# Fitting a nanobody to dihydroneopterin aldolase

This site on 7,8-dihydroneopterin aldolase from Clostridia poses a mixed chemical problem. Aromatic side chains and the polar backbone of a strand lie among charged residues, so a binder has to cover greasy surface while accommodating groups that would otherwise face water. All structures and outcomes here are computed predictions, not measurements.

Target sequence: MDRIKITGLRVFAYHGVLDREQEEGQPFVLDLILGVDLEKPCRTDQVEDTINYAEVCDVVRDAMTGCKYRLIERAAQEVASKLLRKYEDLEEVTVILKKPRAPIPADFEMVAVEITRRREGIHHA

Starting nanobody: QLQLVESGGGLVQAGGSMRLSCAASRNIWDDGVGWHRQAPGKQRELVAKIQVGHTNYADSVKGRFTISRDNTKNTVYLQMNSLKVEDTAVYYCAAYDPYRDEEYWGQGTQVTVSS

Modelled complex:
């Protein structure tokens, strides 16, 4: 399966279980892996035949900033759902949602969730 | 690396309205952007702040001032209504870059409210 990758997409948002997180917000970083057949755009060289990654970034930003969720799992699910709903040709999406400033007393670079959703798994849930 | 240019200040009668603009040299989608003011002999105080649609206001201006953002123009506005003489101050735009942990300030614009 062919893939389009968007790596290191930064979004400031207010997800978190702590009141301070939902009041002050924090930076998040997303990687997106879009499973889609690219045979046609590879042949036609037409932008209309592929998924516009600039639009994808806008969809992701809107999903991340439209609501406050307690869990980054739930935020990642919302991103995946909106992408699959918007793009009928998208067969699979992997969302890696990173929380580089997680407020826990541990020595790590970041906490992240990685979820993969396919069209059938989301269609009528 | 972020430059901020304020405009829209001047003289206005009490009860009047004025809109300040803060134009940024790059997109400010995630930046925390605020207006501060400093009256002569007083400390600088935060007036209003916006970050990704979240707004905060000083008690003294709630209901009279509205902060807003136009991301297509990289500009933040402060709409000031029902102005009072005590609103007279130099108004500064400030932006906080949450990724670099850096703060940037404009040069300020004078607002004078006459009775």
């Amino acid at each position: 399966m062919d893939r389009i990758k968007i790596t290191g997409l930064r979004v400031f948002a207010y997800h978190g279980v702590l009141d301070r997180e939902q009041e002050e917000g924090q930076p998040f970083v997303l990687d997106l892996i879009l499973g889609v057949d690219l045979e046609k755009p590879c042949r036609t060289d037409q932008v209309e035949d592929t998924i516009n990654y600039a639009e994808v970034c806008d969809v992701v930003r809107d999903a991340m900033t439209g609501c406050k969720y307690r869990l980054i799992e739930r935020a990642a699910q919302e991103v995946a759902s909106k992408l699959l709903r918007k793009y009928e040709d998208l067969e699979e999406v992997t969302v890696i949602l990173k929380k580089p400033r997680a407020p826990i007393p541990a020595d790590f670079e970041m906490v992240a969730v990685e979820i993969t959703r396919r069209r059938e798994g989301i269609h009528h849930a | 690396q972020l430059q901020l240019v304020e405009s829209g200040g001047g003289l206005v009668q009490a009860g009047g309205s004025m809109r300040l603009s803060c134009a940024a040299s790059r997109n400010i989608w995630d930046d925390g952007v605020g207006w501060h003011r400093q009256a002569p002999g007083k400390q600088r105080e935060l007036v209003a702040k916006i970050q990704v649609g979240h707004t905060n206001y000083a008690d003294s201006v709630k209901g009279r001032f509205t902060i807003s953002r136009d991301n297509t123009k990289n500009t933040v506005y402060l709409q000031m209504n029902s102005l009072k003489v005590e609103d007279t101050a130099v108004y500064y735009c400030a932006a906080y870059d949450p990724y670099r942990d850096e703060e940037y300030w404009g040069q300020g614009t004078q607002v004078t409210v006459s009775s």

Numbering is sequential along each chain and follows no antibody scheme. Each design is compared with the template, meaning the best design so far, which is initially the starting nanobody.

## Design 1: V52Q

Binder Val52, in CDR2, rests against target Phe12 and Thr65. Swapping it for glutamine probably impairs binding. The variant has no reliable pose to inspect, but a longer, polar side chain may fit poorly where a compact hydrocarbon meets the target's ring.

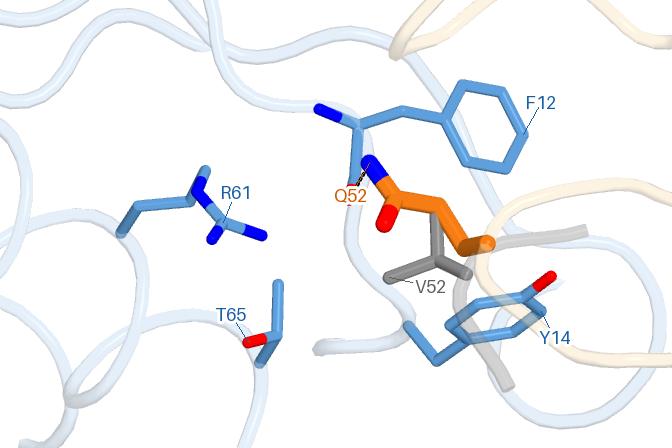
V52Q beside target Phe12, Tyr14, Arg61 and Thr65, with the old side chain gray, the new one orange and target residues blue. Only one of the repeated predictions is pictured each time, with dashes for its possible hydrogen bonds; the description keeps to bonds found in a majority of the models.

## Design 2: V52H/H54Y

Binder Val52 gives way to histidine, while its CDR2 neighbor His54, which lies against target Tyr14 and Lys68, becomes tyrosine. Predicted call: the pair reduces binding. The new contacts are uncertain. Both swaps add bulk, so crowding is plausible, though neither can be blamed alone.

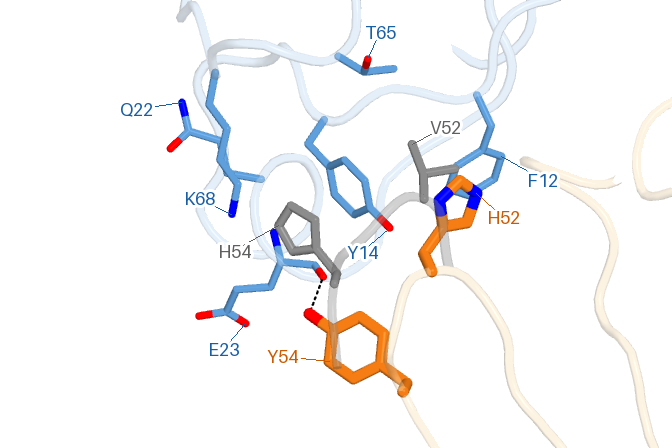
V52H/H54Y with target Phe12, Tyr14, Thr65 and Lys68.

## Design 3: H54F/Y99F

Phenylalanine replaces both binder His54 and CDR3 Tyr99. The tyrosine touches target Arg10 and Pro27 and hydrogen-bonds to the backbone of target Val11 and Phe12. When introduced into this binder, the pair is predicted to impair binding. Each swap keeps a ring but removes polar atoms, and without a dependable pose it is unclear which loss matters.

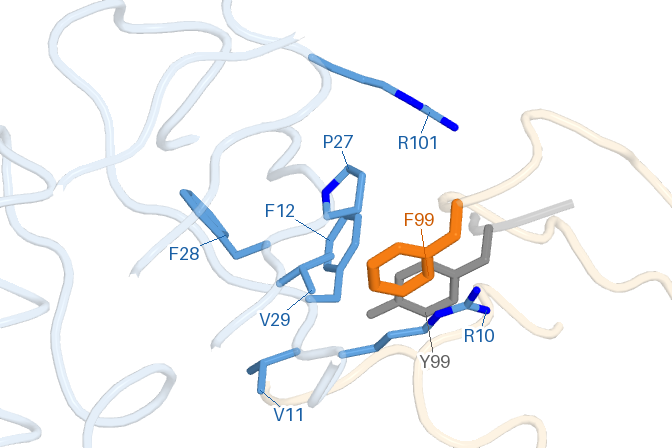
The Y99F swap among target Arg10, Val11, Phe12, Pro27 and Phe28.

## Design 4: P98Y/Y99Q

Binder Pro98 sits against target Phe12, and its backbone hydrogen-bonds to target Arg101. It becomes tyrosine while the adjacent Tyr99 becomes glutamine. This mutant should bind less avidly than the template. Its placement is unresolved, but losing both proline's rigidity and the ring at position 99 could reshape CDR3.

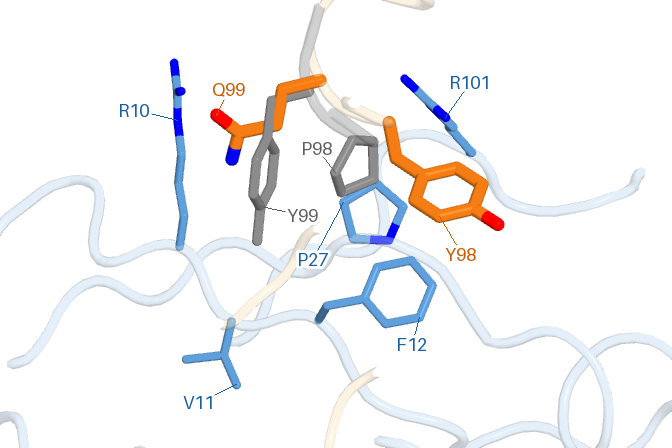
P98Y/Y99Q laid onto the template's pose, near target Arg10, Phe12, Pro27 and Arg101.

## Design 5: W29R/Y99F

Binder Trp29, in CDR1, leans on target Arg61. It becomes arginine, and binder Tyr99, hydrogen-bonded to the target strand, loses its hydroxyl. Carrying both swaps, the binder is predicted to bind better, and it becomes the template.

Binder Arg29 forms a salt bridge with target Asp58 and still lies against target Arg61, despite their like charges. Binder Phe99 gives up the backbone hydrogen bonds and nestles against target Arg10, Val11 and Pro27. Binder Arg100 also now sits near target Arg10, a potentially repulsive pairing. The gain may come from the salt bridge, the ring's packing or both.

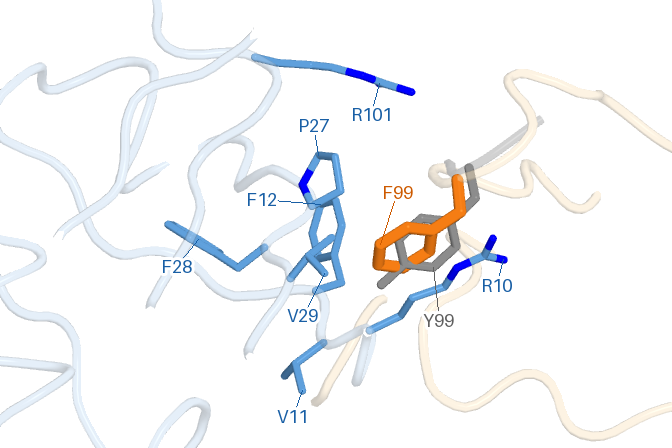
The Y99F swap with target Arg10, Val11, Phe12 and Pro27.

## Design 6: D30G/F99T

Binder Asp30, in CDR1, touches target Val11 and Phe12, hydrogen-bonds to the latter's backbone and forms a salt bridge with target Arg61. It becomes glycine, and binder Phe99 becomes threonine. The pair probably impairs binding severely. No trustworthy pose emerges, but removing one side chain and shrinking another would plausibly leave much of the target strand uncovered.

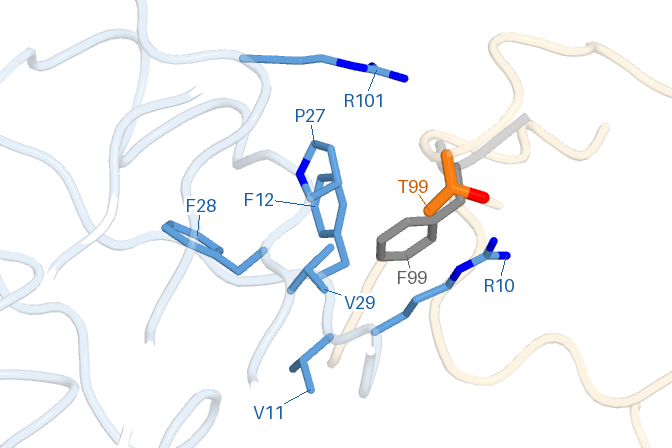
F99T laid onto the template's pose, beside target Arg10, Val11 and Pro27.

## Design 7: D101E

Binder Asp101, in CDR3, only grazes target Arg101, and glutamate extends the same charge by one carbon. Predicted call: essentially no change in binding. Binder Glu101 does reach that arginine to form a salt bridge, but the cost of desolvating and ordering the side chains may cancel the benefit. The template keeps its aspartate.

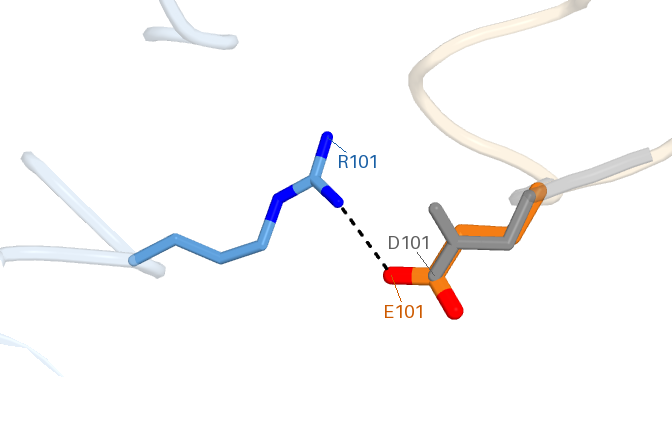
D101E opposite target Arg101.

## Design 8: F99I

Isoleucine replaces binder Phe99, whose ring contacts target Arg10, Val11 and Pro27. When introduced alone, this swap is expected to weaken binding greatly. The resulting contacts cannot be assigned, but hydrophobicity alone seems insufficient here: a branched aliphatic group lacks the reach and flat face of a ring.

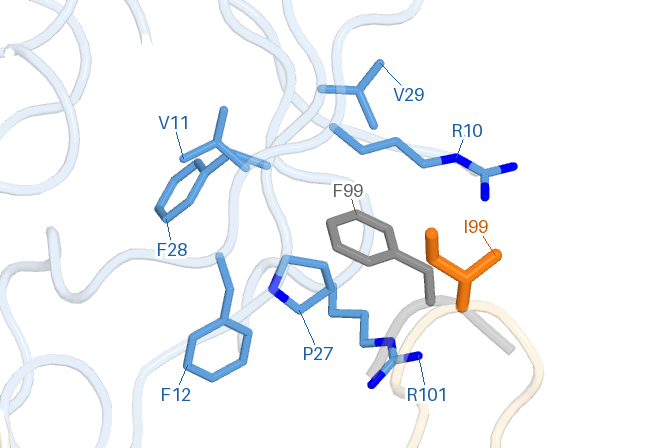
F99I laid onto the template's pose, among target Arg10, Val11, Pro27 and Phe28.

## Design 9: H54F

Binder His54, against target Tyr14 and Lys68, now changes to phenylalanine on its own. The mutant should bind far less avidly than the template. Its pose is uncertain, though histidine's smaller size or polar nitrogens may matter at a spot bordered by target Gln22 and Glu23. This swap could also account for the loss in design 3.

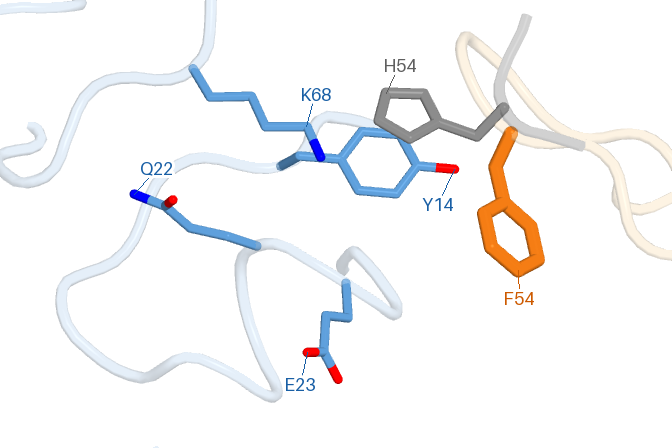
H54F with target Tyr14, Gln22, Glu23 and Lys68.

## Design 10: Q51F/P98E

Binder Gln51, in CDR2, and Pro98 both touch target Phe12, and their backbones hydrogen-bond to target Tyr14 and Arg101, respectively. Carrying phenylalanine and glutamate in their places, the binder is predicted to bind much worse. No clear arrangement emerges. Extra bulk, a charge beside the target's ring or a looser CDR3 could each contribute.

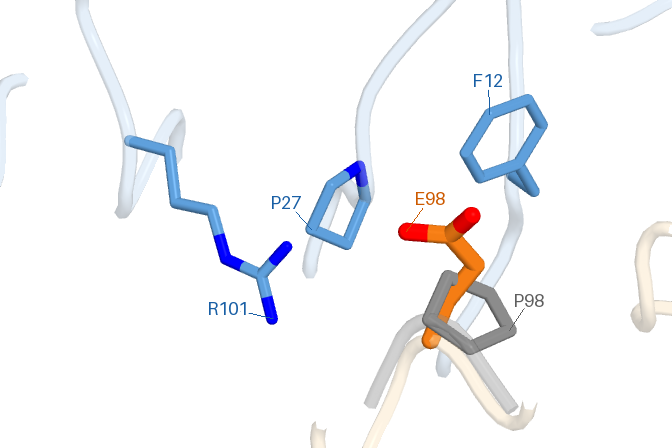
P98E laid onto the template's pose, near target Phe12, Pro27 and Arg101.

## Design 11: V52F/F99Y

Binder Val52, against target Phe12 and Thr65, grows to phenylalanine, while binder Phe99 regains its hydroxyl beside the target strand. Together the swaps probably impair binding badly, and the complex cannot be modelled with confidence. Tyrosine at position 99 is accommodated in the starting design, so crowding at position 52 is a reasonable suspicion, although it is not tested separately.

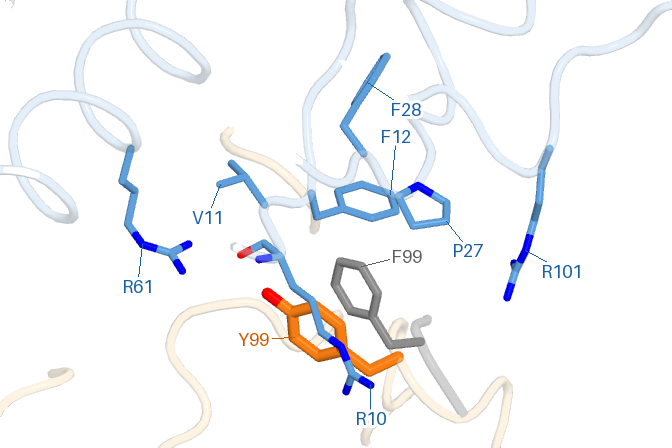
F99Y laid onto the template's pose, with target Arg10, Val11, Phe12 and Pro27.

## Design 12: F99L/D101G

Leucine replaces binder Phe99 against target Arg10, Val11 and Pro27, and glycine replaces binder Asp101 at the fringe of target Arg101. Predicted call: sharply reduced binding. The geometry is unsettled. Leucine may fail to match the ring's packing, and glycine may make the loop too flexible.

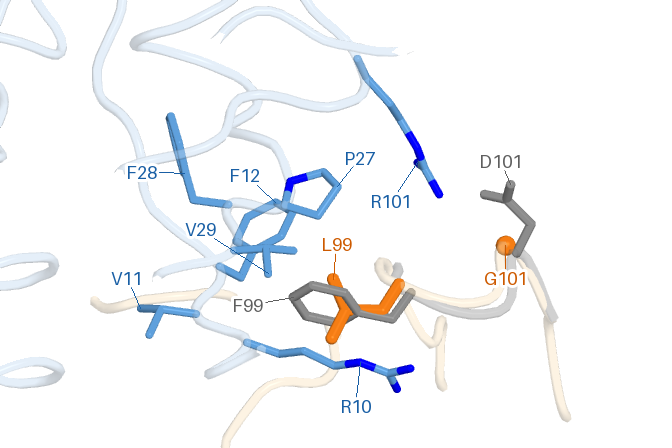
F99L/D101G laid onto the template's pose, near target Arg10, Val11, Pro27 and Arg101.

## Design 13: Y96T/F99L

The same leucine swap is paired with threonine in place of binder Tyr96, a CDR3 residue that just brushes target Arg101. When introduced together, they are expected to impair binding heavily. Again there is no dependable pose. Leucine is not isolated in either design, but both results agree with F99I in suggesting that position 99 needs its ring.

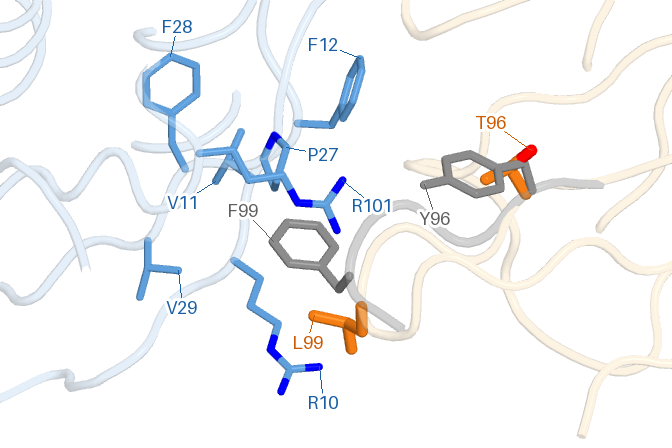
Y96T/F99L laid onto the template's pose, beside target Arg10, Val11, Pro27 and Arg101.

## Design 14: D101P

Binder Asp101, with its marginal contact to target Arg101, becomes proline. The mutant should bind far less avidly than the template. Losing so slight a contact does not explain this, and the new pose is unreliable. Proline restricts the backbone and removes an amide hydrogen, which may distort CDR3.

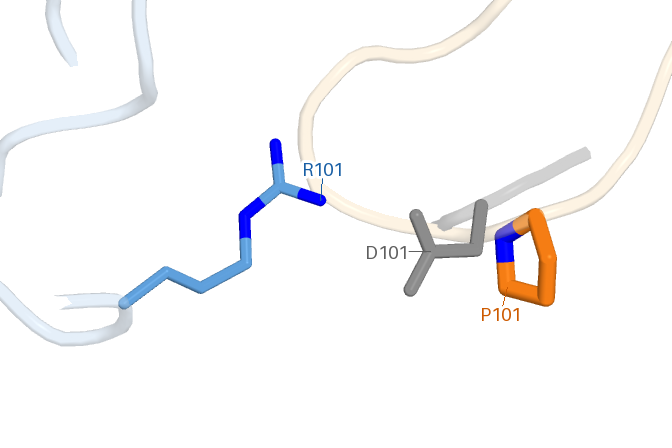
D101P next to target Arg101.

## Design 15: D30N

Binder Asp30 lies on target Val11 and Phe12, bonding to the Phe12 backbone and pairing with the charge of target Arg61. Asparagine keeps its shape but is neutral. Carrying D30N, the binder is predicted to bind better, and the swap joins the template.

Binder Asn30 keeps the packing and hydrogen-bonds to the backbone of both target Arg10 and Phe12, while a hydrogen bond to target Arg61 replaces the salt bridge. An amide can donate as well as accept hydrogen bonds, which likely suits the strand better than a carboxylate does.

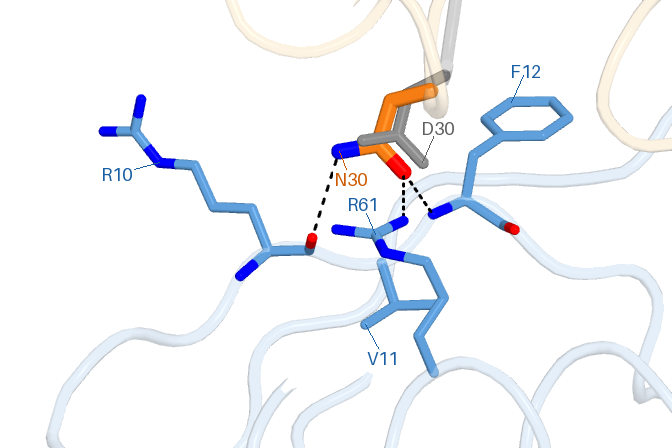
D30N with target Arg10, Val11, Phe12 and Arg61.

## Design 16: V52T/R100K

In this template, binder Val52 touches target Phe12, Tyr14 and Thr65, and binder Arg100 sits near the like charge of target Arg10. Swapping them for threonine and lysine probably causes a large loss of binding.

Binder Thr52 retains only the contact with target Thr65, and binder Lys100 makes no lasting contact. Threonine puts a hydroxyl where valine has a methyl, so lost packing on the target's rings is a likely cause, although the lysine may contribute.

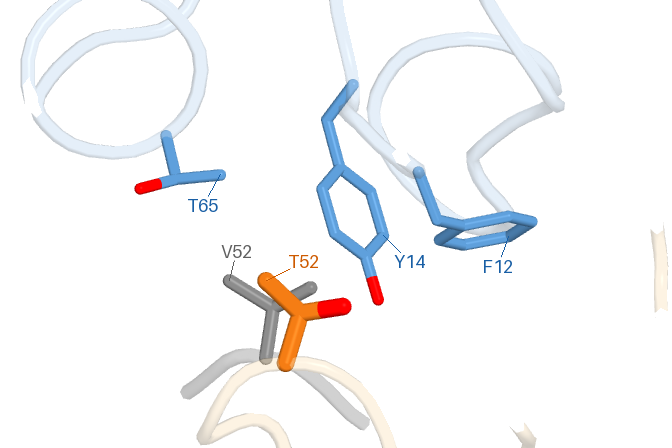
The V52T swap beside target Phe12, Tyr14 and Thr65.

## Design 17: R100E/D101E

Binder Arg100 still faces target Arg10, while binder Asp101 has no persistent contact in this template. When glutamate is introduced at both positions, predicted binding improves, and both swaps are kept.

Binder Glu100 forms a salt bridge with target Arg10, and binder Glu101 lies along target Arg101 and pairs with its charge. D101E alone makes little difference in design 7, so turning repulsion into attraction at position 100 is an appealing explanation. That comparison involves an earlier template, however, and the swaps may work together.

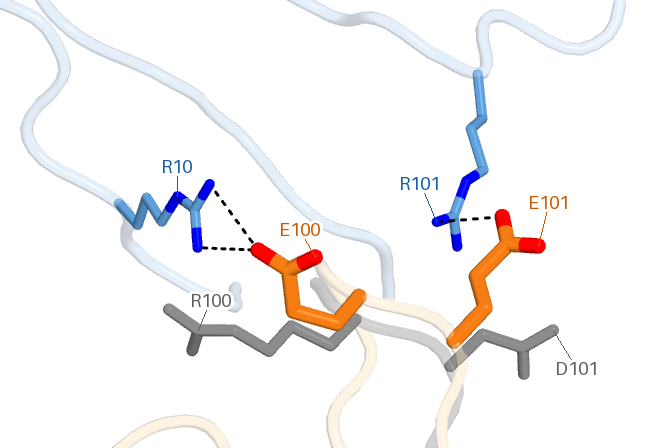
R100E/D101E opposite target Arg10 and Arg101.

## What the target wants from a binder

Design 17 is the best overall. It carries W29R/D30N/Y99F/R100E/D101E, has a confidently modelled interface and is predicted to bind far better than the starting nanobody.

Final sequence: QLQLVESGGGLVQAGGSMRLSCAASRNIRNDGVGWHRQAPGKQRELVAKIQVGHTNYADSVKGRFTISRDNTKNTVYLQMNSLKVEDTAVYYCAAYDPFEEEEYWGQGTQVTVSS

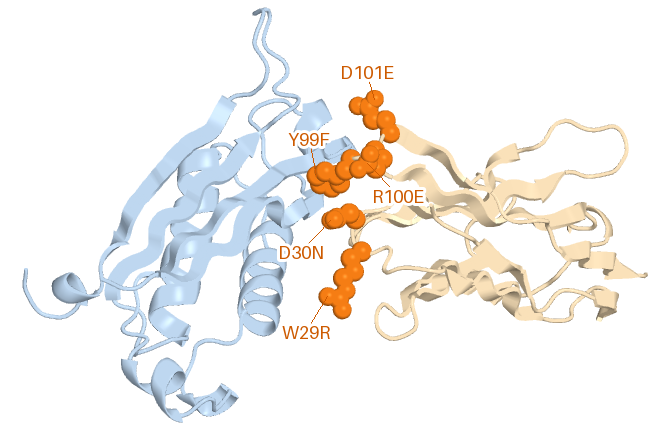
The whole final complex, with the target pale blue, the binder pale orange and side chains that differ from the start as orange spheres.

The predictions favor a closely fitted center around the target strand from Arg10 to Phe12. Binder position 99 calls for an aromatic ring, with phenylalanine covering target Arg10, Val11, Pro27 and Phe28 in the final model. Position 30 does best with a neutral amide that hydrogen-bonds to the strand's backbone. Around target Phe12 and Tyr14, the models favor the binder's small, nonpolar Val52 and its His54. Binder Gln51 and Pro98 add packing and backbone hydrogen bonds, though neither is varied alone.

At the edges, the predictions favor complementary charges: binder Arg29 toward target Asp58, and binder Glu100 and Glu101 toward target Arg10 and Arg101. Each enters the template as part of a pair of swaps, and a new salt bridge does not by itself guarantee a gain.

The predictions argue against nonaromatic residues at binder position 99, bulky or polar ones at 52, larger rings at 54 and proline at 101.